Engineer: The target is glutaredoxin, a small redox protein. Its sequence is: MTDAVQQRIADIVNGNDVVLFMKGTPLFPQCGFSSRAIAILEHLGVAYDSVDVLQDQAIRQGIKAFSDWPTIPQLYVKGEFVGGSDIMMEMYEAGELQQLMADQGVAAAN

The starting design is a 74-residue minibinder: PPPRARRRARRARRAANAPIQLAIVEIIIEEGRALGLSEREIRRIIRLFNYLFLAANGMDDDEEDLEEAAEAQQ

Folding the sequences together gives this model.
């Protein structure tokens, strides 16, 4: 793992309020877990950015080291790692993900 | 089967399915617009299709990621 890749990831997660590292894109997800994560974000109605790790293997491997989390997708809010698809669903069902977005002042999607 | 062989099989399945998935999404967009659906309505239909398509084709587990993490620890 190189310092350059870790810095690129840090720049992405700190430069954007909500970022989902996923397989594919919101319109063309390539894994069911990524598709479910996108569905949750769309139901929340928050503005978010996505990174397709299938287009950049260095980011794919680097994000796993960055978060110490072995799987994709990975959600970041205000630079902090929140979790993957299962954690997002659990938090959404408990109302905790909604509360996190509100507490952090995350903008609504247009 | 061994982890590397399983990973190759999943990649091959993804490569075979991705053109089909894209073609269907393009059809949904074209037909939705022809029917006068809003872009928001079209995106919701696409999301439902993607969910069902990925589930039907076994594209909804993280075994590949876990195998990659395990190999990196060797």
């Amino acid at each position: 793992m190189t310092d350059a890749v870790q810095q690129r990831i840090a720049d992405i997660v700190n430069g954007n309020d909500v970022v989902l590292f996923m397989k594919g894109t919101p319109l063309f997800p390539q894994c069911g877990f990524s598709s479910r994560a996108i569905a949750i974000l769309e139901h929340l109605g928050v503005a978010y950015d996505s990174v397709d790790v299938l287009q950049d293997q260095a980011i794919r491997q680097g994000i796993k080291a960055f978060s110490d989390w072995p799987t994709i997708p990975q959600l970041y809010v205000k630079g902090e790692f929140v979790g993957g698809s299962d954690i997002m669903m659990e938090m959404y069902e408990a109302g905790e993900l909604q509360q996190l977005m509100a507490d952090q002042g995350v903008a609504a999607a247009n | 089967p061994p982890p590397r062989a399983r990973r190759r099989a999943r990649r091959a399945r993804r490569a075979a399915n991705a053109p089909i998935q894209l073609a269907i999404v393009e059809i949904i967009i074209e037909e939705g617009r022809a029917l006068g659906l809003s872009e928001r309505e079209i995106r919701r239909i696409i999301r439902l299709f993607n969910y069902l398509f990925l589930a039907a084709n076994g594209m909804d587990d993280d075994e590949e990621d876990l195998e990659e993490a395990a190999e990196a620890q060797q």

Where on the target does it sit?

Analyst: Its two helices cover the target's loop from L27 to C31 and the helix that follows, and reach toward target K23, R60, K64, P70 and T71. Every structure and outcome here is a computed prediction, with no experimental confirmation.

Engineer: Is M59Q something I'd regret ordering, binding-wise?

Analyst: Not really; predicted binding is about the same. In the binder's second helix, glutamine keeps methionine's backbone hydrogen bond with target G32 and adds one to the backbone of target Q30, to no evident benefit. The starting design remains the baseline, our best so far.

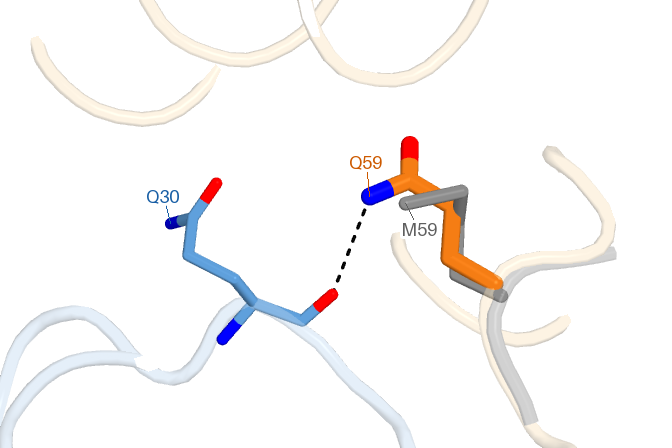
M59Q beside target Q30, with the old side chain gray, the new one orange and target residues blue. The close-ups each come from a single predicted structure, whose polar contacts are dashed; the text follows the consensus of the predictions, so the two can differ.

Engineer: Is the R47I variant going to bind the target worse?

Analyst: No, it's predicted to bind better, and becomes the baseline. Arginine, in the second helix, forms a salt bridge with target E42. Isoleucine instead nestles against I38, A39 and E42 on the target's helix, while binder R43 takes over the salt bridge and hydrogen-bonds to target Y48. Binder Q21 loses its bond to target Q30, but covering a nonpolar patch while keeping the charge pair probably outweighs that.

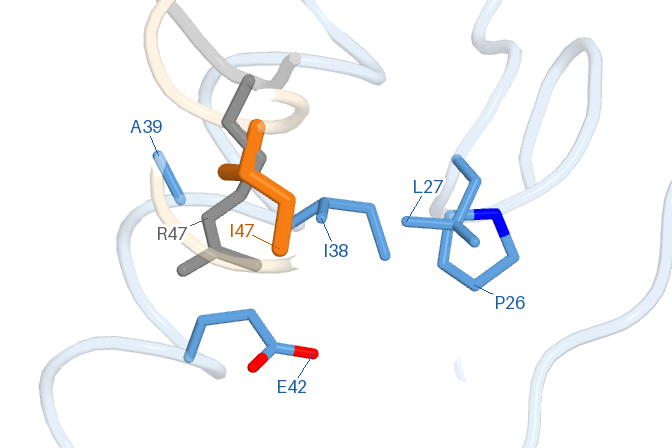
R47I with target P26, L27, I38, A39 and E42.

Engineer: Does Q21Y reduce binding to the target?

Analyst: Yes, it sharply reduces predicted binding. From the first helix, glutamine rests against target F28 and hydrogen-bonds to the backbone of target P29. The tyrosine candidate can't be placed reliably, so I can only infer that the ring is too bulky to take over that role.

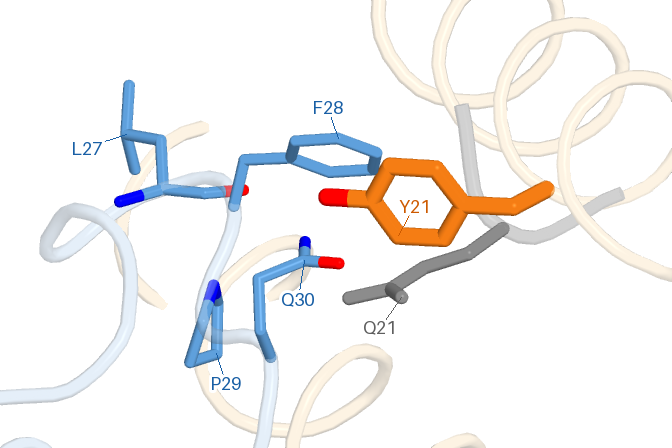
Q21Y laid onto the earlier design's pose, with target L27, F28, P29 and Q30.

Engineer: Might you tell me if L22R makes this a weaker binder?

Analyst: Not weaker, just about equivalent in the prediction, so the baseline keeps leucine. Either side chain reaches target F28 from the first helix, and arginine's long carbon stem may stand in for leucine against the ring.

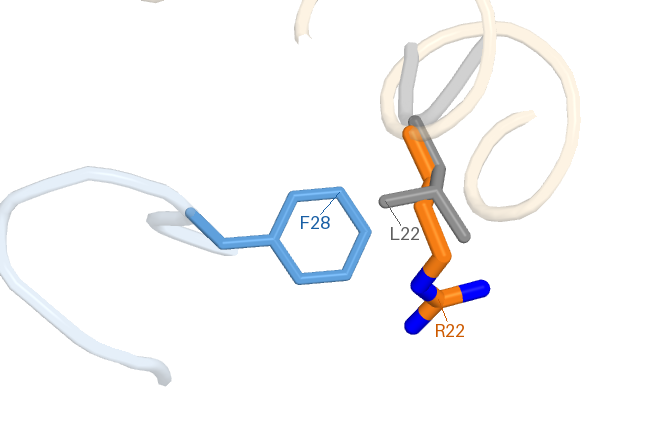
L22R beside target F28.

Engineer: Does N50F with Y51D do anything to binding at all?

Analyst: Yes, the pair is predicted to weaken it greatly. In the baseline's second helix, N50 hydrogen-bonds to the backbone of target L27 and touches target P29, while Y51 lies against target R36. No trustworthy arrangement emerges for this candidate. Phenylalanine's side chain can't make that bond and aspartate lacks tyrosine's broad surface, but I can't apportion the blame.

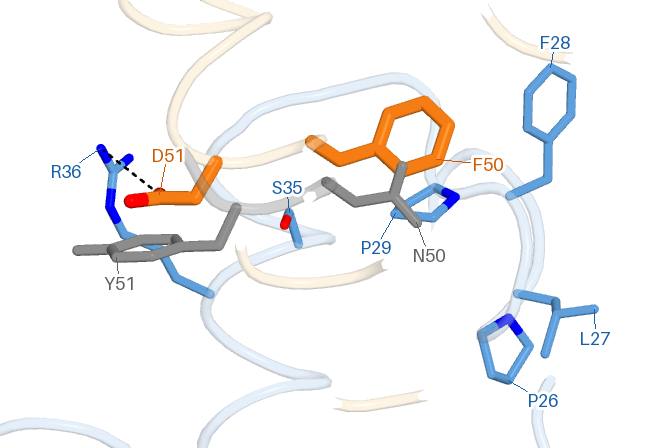
N50F and Y51D with target P26 through P29, S35 and R36.

Engineer: How does D62R fare compared with the baseline?

Analyst: It fares better in the prediction and is carried forward. Both residues touch target F33 and T71 from the second helix. Arginine adds a salt bridge with target D86, though it also nears the positive target R36. Elsewhere, binder D61 pairs with target K23 and binder D60 leaves target G32. The gain may owe as much to removing aspartate from an acidic stretch of the binder as to adding arginine.

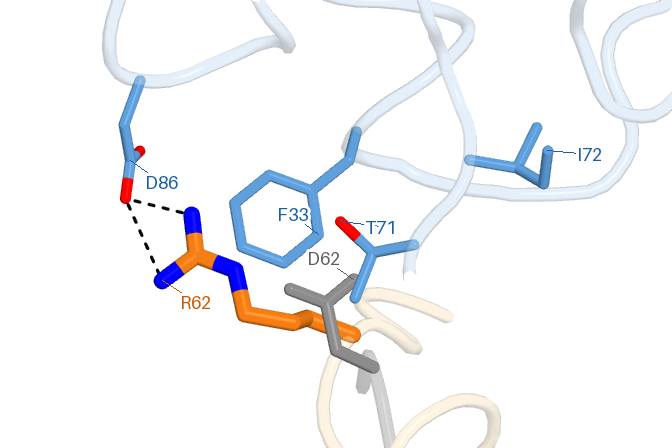
D62R with target F33, T71, I72 and D86.

Engineer: Would I regret ordering D60N?

Analyst: Not really; expected binding is essentially unchanged, and D60 stays. This second-helix position now leans on target F33 with either side chain, which suggests its charge matters little.

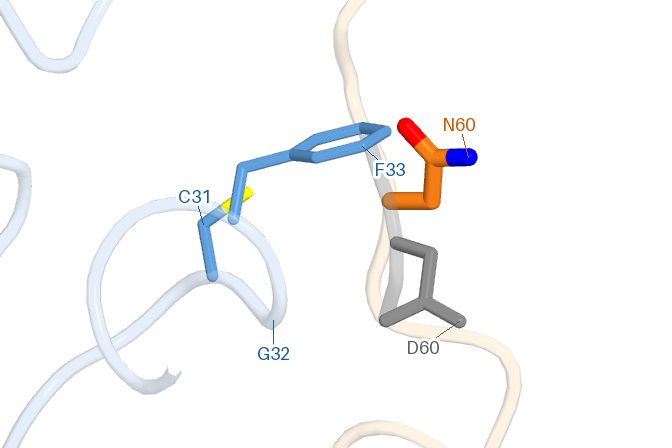
D60N with target C31, G32 and F33.

Engineer: Is R62M going to bind worse?

Analyst: No, about equally, as modelled. Methionine keeps the contact with target F33, gives up target T71 and the D86 salt bridge, and removes the like charge near target R36. Those effects may cancel, or the bridge may be worth little. The baseline keeps R62.

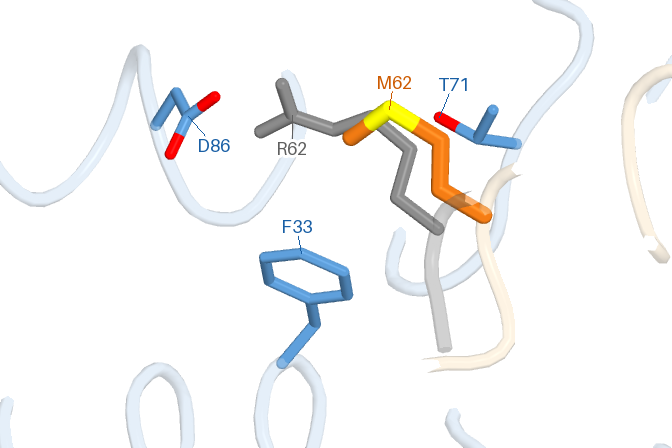
R62M with target F33, T71 and D86.

Engineer: Does R62Q together with D65A reduce binding?

Analyst: No, it increases predicted binding, and both edits enter the baseline. That is despite losing binder R62's salt bridge to target D86, along with binder D65's bridges to target K23 and R60 and its hydrogen bond to the backbone of target I72. Glutamine only grazes target F33, and alanine, a turn further along the helix, just brushes target F33 and T71.

The neighbours rearrange, however. Binder D61 trades target K23 for F33 and a hydrogen bond to the G32 backbone, which binder M59 releases, and binder E64 pairs with target K23. The benefit may lie in that new fit, though this candidate alone can't separate the edits.

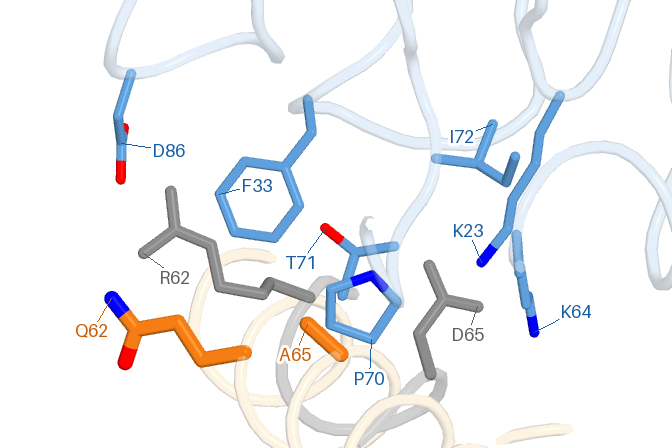
R62Q and D65A with target residues including K23, F33, T71, I72 and D86.

Engineer: I was wondering whether L54V makes this a weaker binder.

Analyst: Yes, a far weaker one by prediction. Leucine, in the second helix, fits against target P29, Q30, C31 and G32, where loop meets helix. Valine reaches only C31 and G32, and binder Q21 loses its hydrogen bond to target P29. Valine seems too short to fill the space.

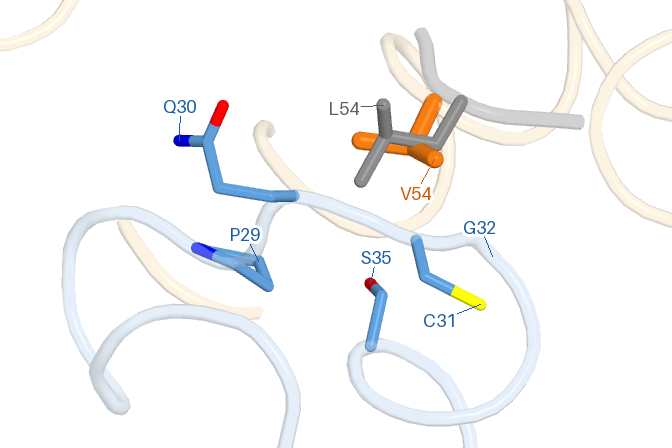
L54V with target P29 through G32 and S35.

Engineer: Does L54W do anything to binding?

Analyst: Yes, it severely weakens computed binding. Tryptophan keeps target Q30, C31 and G32, reaches S35 and hydrogen-bonds to the P29 backbone. Binder R40 also gains a bond to target N110, but binder D61 loses its bond to target G32, and binder E68 its salt bridge with target K23. The large ring may push the rest of the helix out of place.

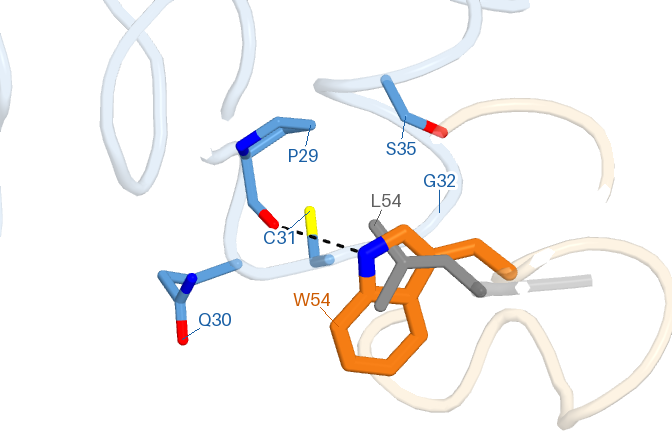
L54W with target P29 through G32 and S35.

Engineer: How does V25Y fare against the baseline?

Analyst: It's predicted to fare far worse. Valine, in the first helix, hardly meets target L27, whereas tyrosine presses against target L27 and F28 and bonds to the L27 backbone. Some contacts appear elsewhere, but binder Q21 loses its bond to target P29, binder R43 leaves target L27, and binder L54 leaves target C31. The added bulk probably disturbs better contacts than it creates.

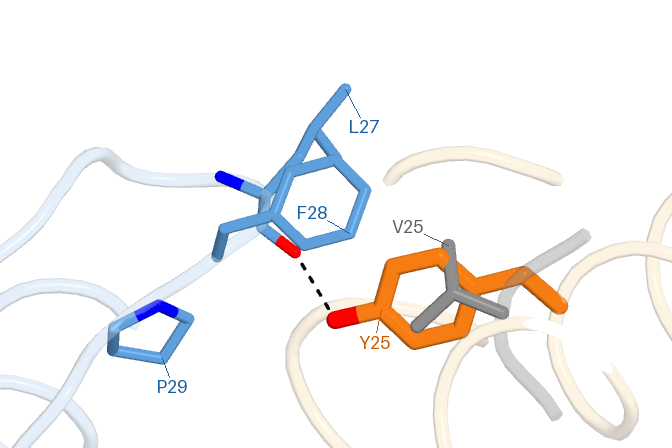
V25Y with target L27, F28 and P29.

Engineer: Is L54F an order I'd regret?

Analyst: Probably; predicted binding gets much worse. Phenylalanine retains all of leucine's partners and adds target S35, while binder A69 comes away from target P70. The contacts don't explain so large a drop, but alongside valine and tryptophan it suggests that leucine's particular shape matters.

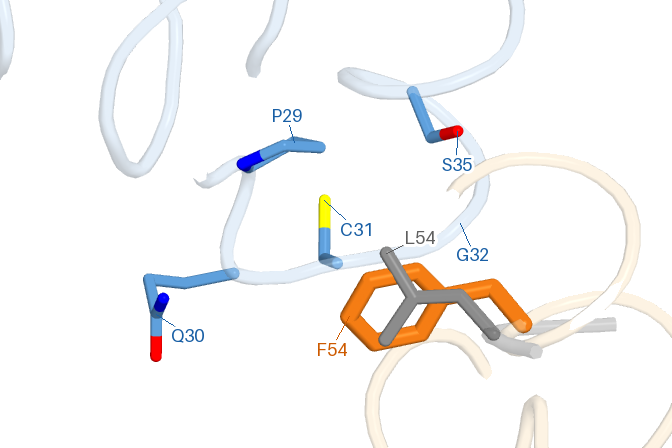
L54F with target P29 through G32 and S35.

Engineer: Will the I46M candidate bind the target worse?

Analyst: Yes, much worse, according to the prediction. Both side chains meet target L27 from the second helix, so the contacts offer no explanation. Perhaps branched isoleucine holds a shape that flexible methionine doesn't.

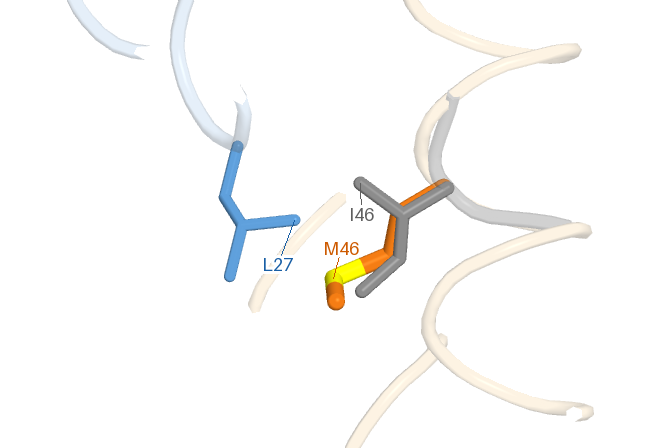
I46M beside target L27.

Engineer: Does D61L reduce binding?

Analyst: Yes, modelled binding falls steeply. This second-helix aspartate touches target C31 and F33 and hydrogen-bonds to the G32 backbone. Leucine lies against G32 and F33 without that bond, and contacts further along shift, with binder A69 losing target P70. Backbone amides at the start of a helix often suit a carboxylate, which may be what leucine can't replace.

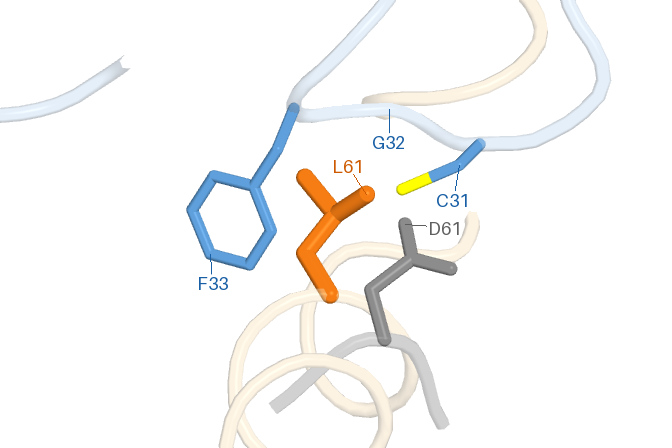
D61L with target C31, G32 and F33.

Engineer: Could you tell me if Y51F plus D61S makes a weaker binder?

Analyst: Yes, it's expected to be far weaker. Phenylalanine stays against target R36, and its backbone bonds to target S35. Serine keeps target F33 but loses C31 and the G32 hydrogen bond. New contacts, including a salt bridge from binder E71 to target R60, don't compensate. D61L makes me suspect the lost aspartate, but neither edit is tested alone.

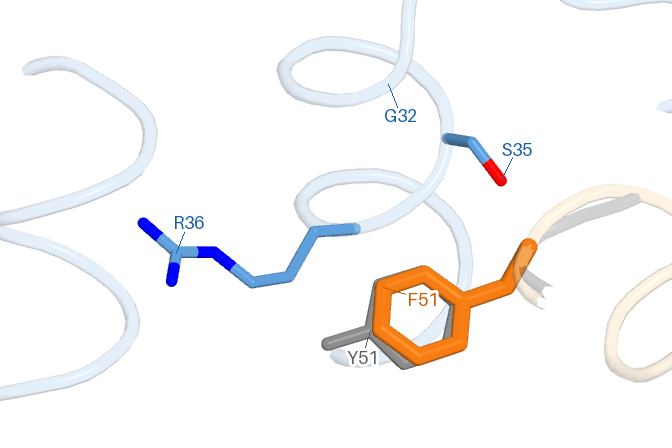
Y51F with target G32, S35 and R36.

Engineer: Do Y51L and E64K together do anything to binding?

Analyst: Yes, they weaken it greatly in the prediction. Leucine retains target R36 and adds A39 and a backbone bond to S35. Lysine, late in the second helix, gives up the salt bridge with target K23 and only skims target F33. Binder D61 and R43 also lose their hydrogen bonds to target G32 and Y48, respectively. Reversing a charge near K23 is a plausible cause, though either edit could contribute.

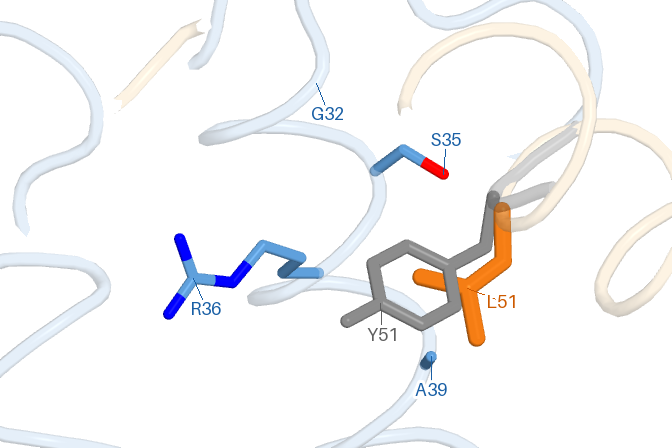
Y51L with target G32, S35, R36 and A39.

Engineer: Briefly, how does R40M with L54K compare with the baseline?

Analyst: It fares far worse, with no dependable predicted complex to inspect. In the baseline, second-helix R40 scarcely reaches target N110, while L54 sits against target P29 through G32. Burying a charge in leucine's place seems the likelier problem, but R40M can't be excluded.

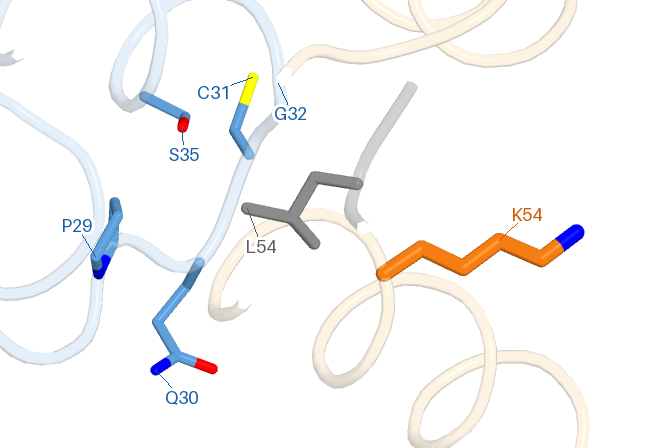
L54K with target P29 through G32 and S35.

Engineer: Would I regret ordering A65D, binding-wise?

Analyst: Probably; predicted binding gets worse. Where alanine makes only light contact, the restored aspartate forms salt bridges with target K23, R60 and K64 and bonds to the I72 backbone. Binder M59 regains target G32, but binder D61 loses target G32 and F33, and binder E64 loses target K23. With Q62 held fixed, this shows an advantage for alanine, probably because aspartate competes with a better arrangement of its neighbours.

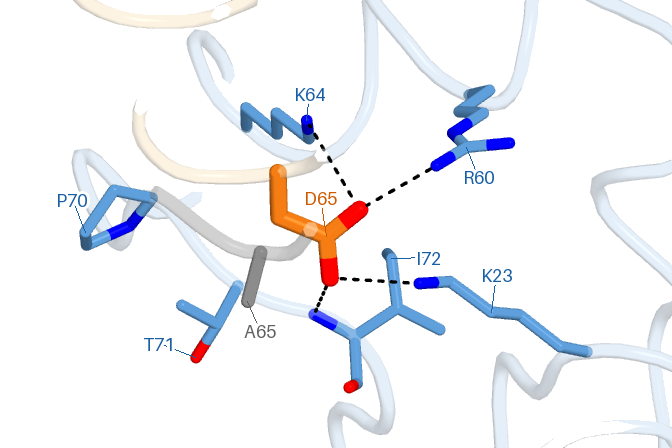
A65D, with the old binder laid onto the new pose, beside target K23, R60, K64, P70, T71 and I72.

Engineer: Which design is best overall?

Analyst: The one carrying R47I, D62Q and D65A, predicted to bind far better than the start, with a confidently modelled interface: PPPRARRRARRARRAANAPIQLAIVEIIIEEGRALGLSEREIRRIIILFNYLFLAANGMDDQEEALEEAAEAQQ

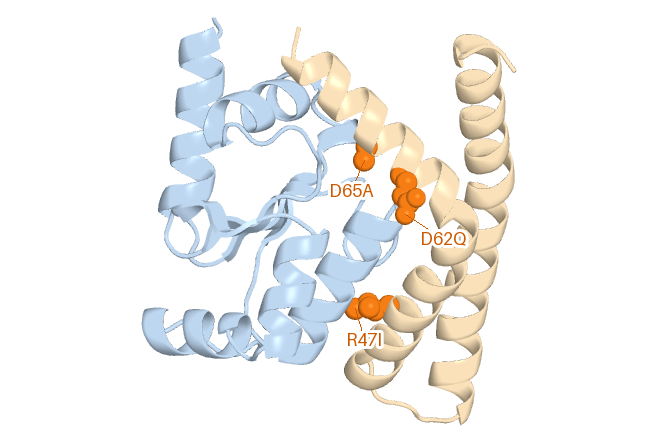
The whole final complex, with the target pale blue, the binder pale orange and side chains that differ from the start as orange spheres.

Engineer: What does this target want from a binder?

Analyst: The predictions favor a close fit around the target's L27 to G32 stretch, with leucine at binder position 54, isoleucine at 46, and the amides of binder Q21 and N50 bonding to the loop's backbone. Along the target's helix, they favor nonpolar I47 on the binder, leaving binder R43 to pair with target E42. Binder Y51 covers target R36, though neither it nor N50 is tested alone. Further on, the preferred arrangement has binder D61 bonding to target G32, binder E64 and E68 meeting the positive patch of target K23 and R60, and alanine at binder 65.

Binder positions 22, 59, 60 and 62 show some latitude. The predictions argue against tyrosine at 21 or 25, a shorter or aromatic residue at 54, methionine at 46 and leucine at 61. They also discourage adding salt bridges or bulk where doing so displaces a neighbour's contacts.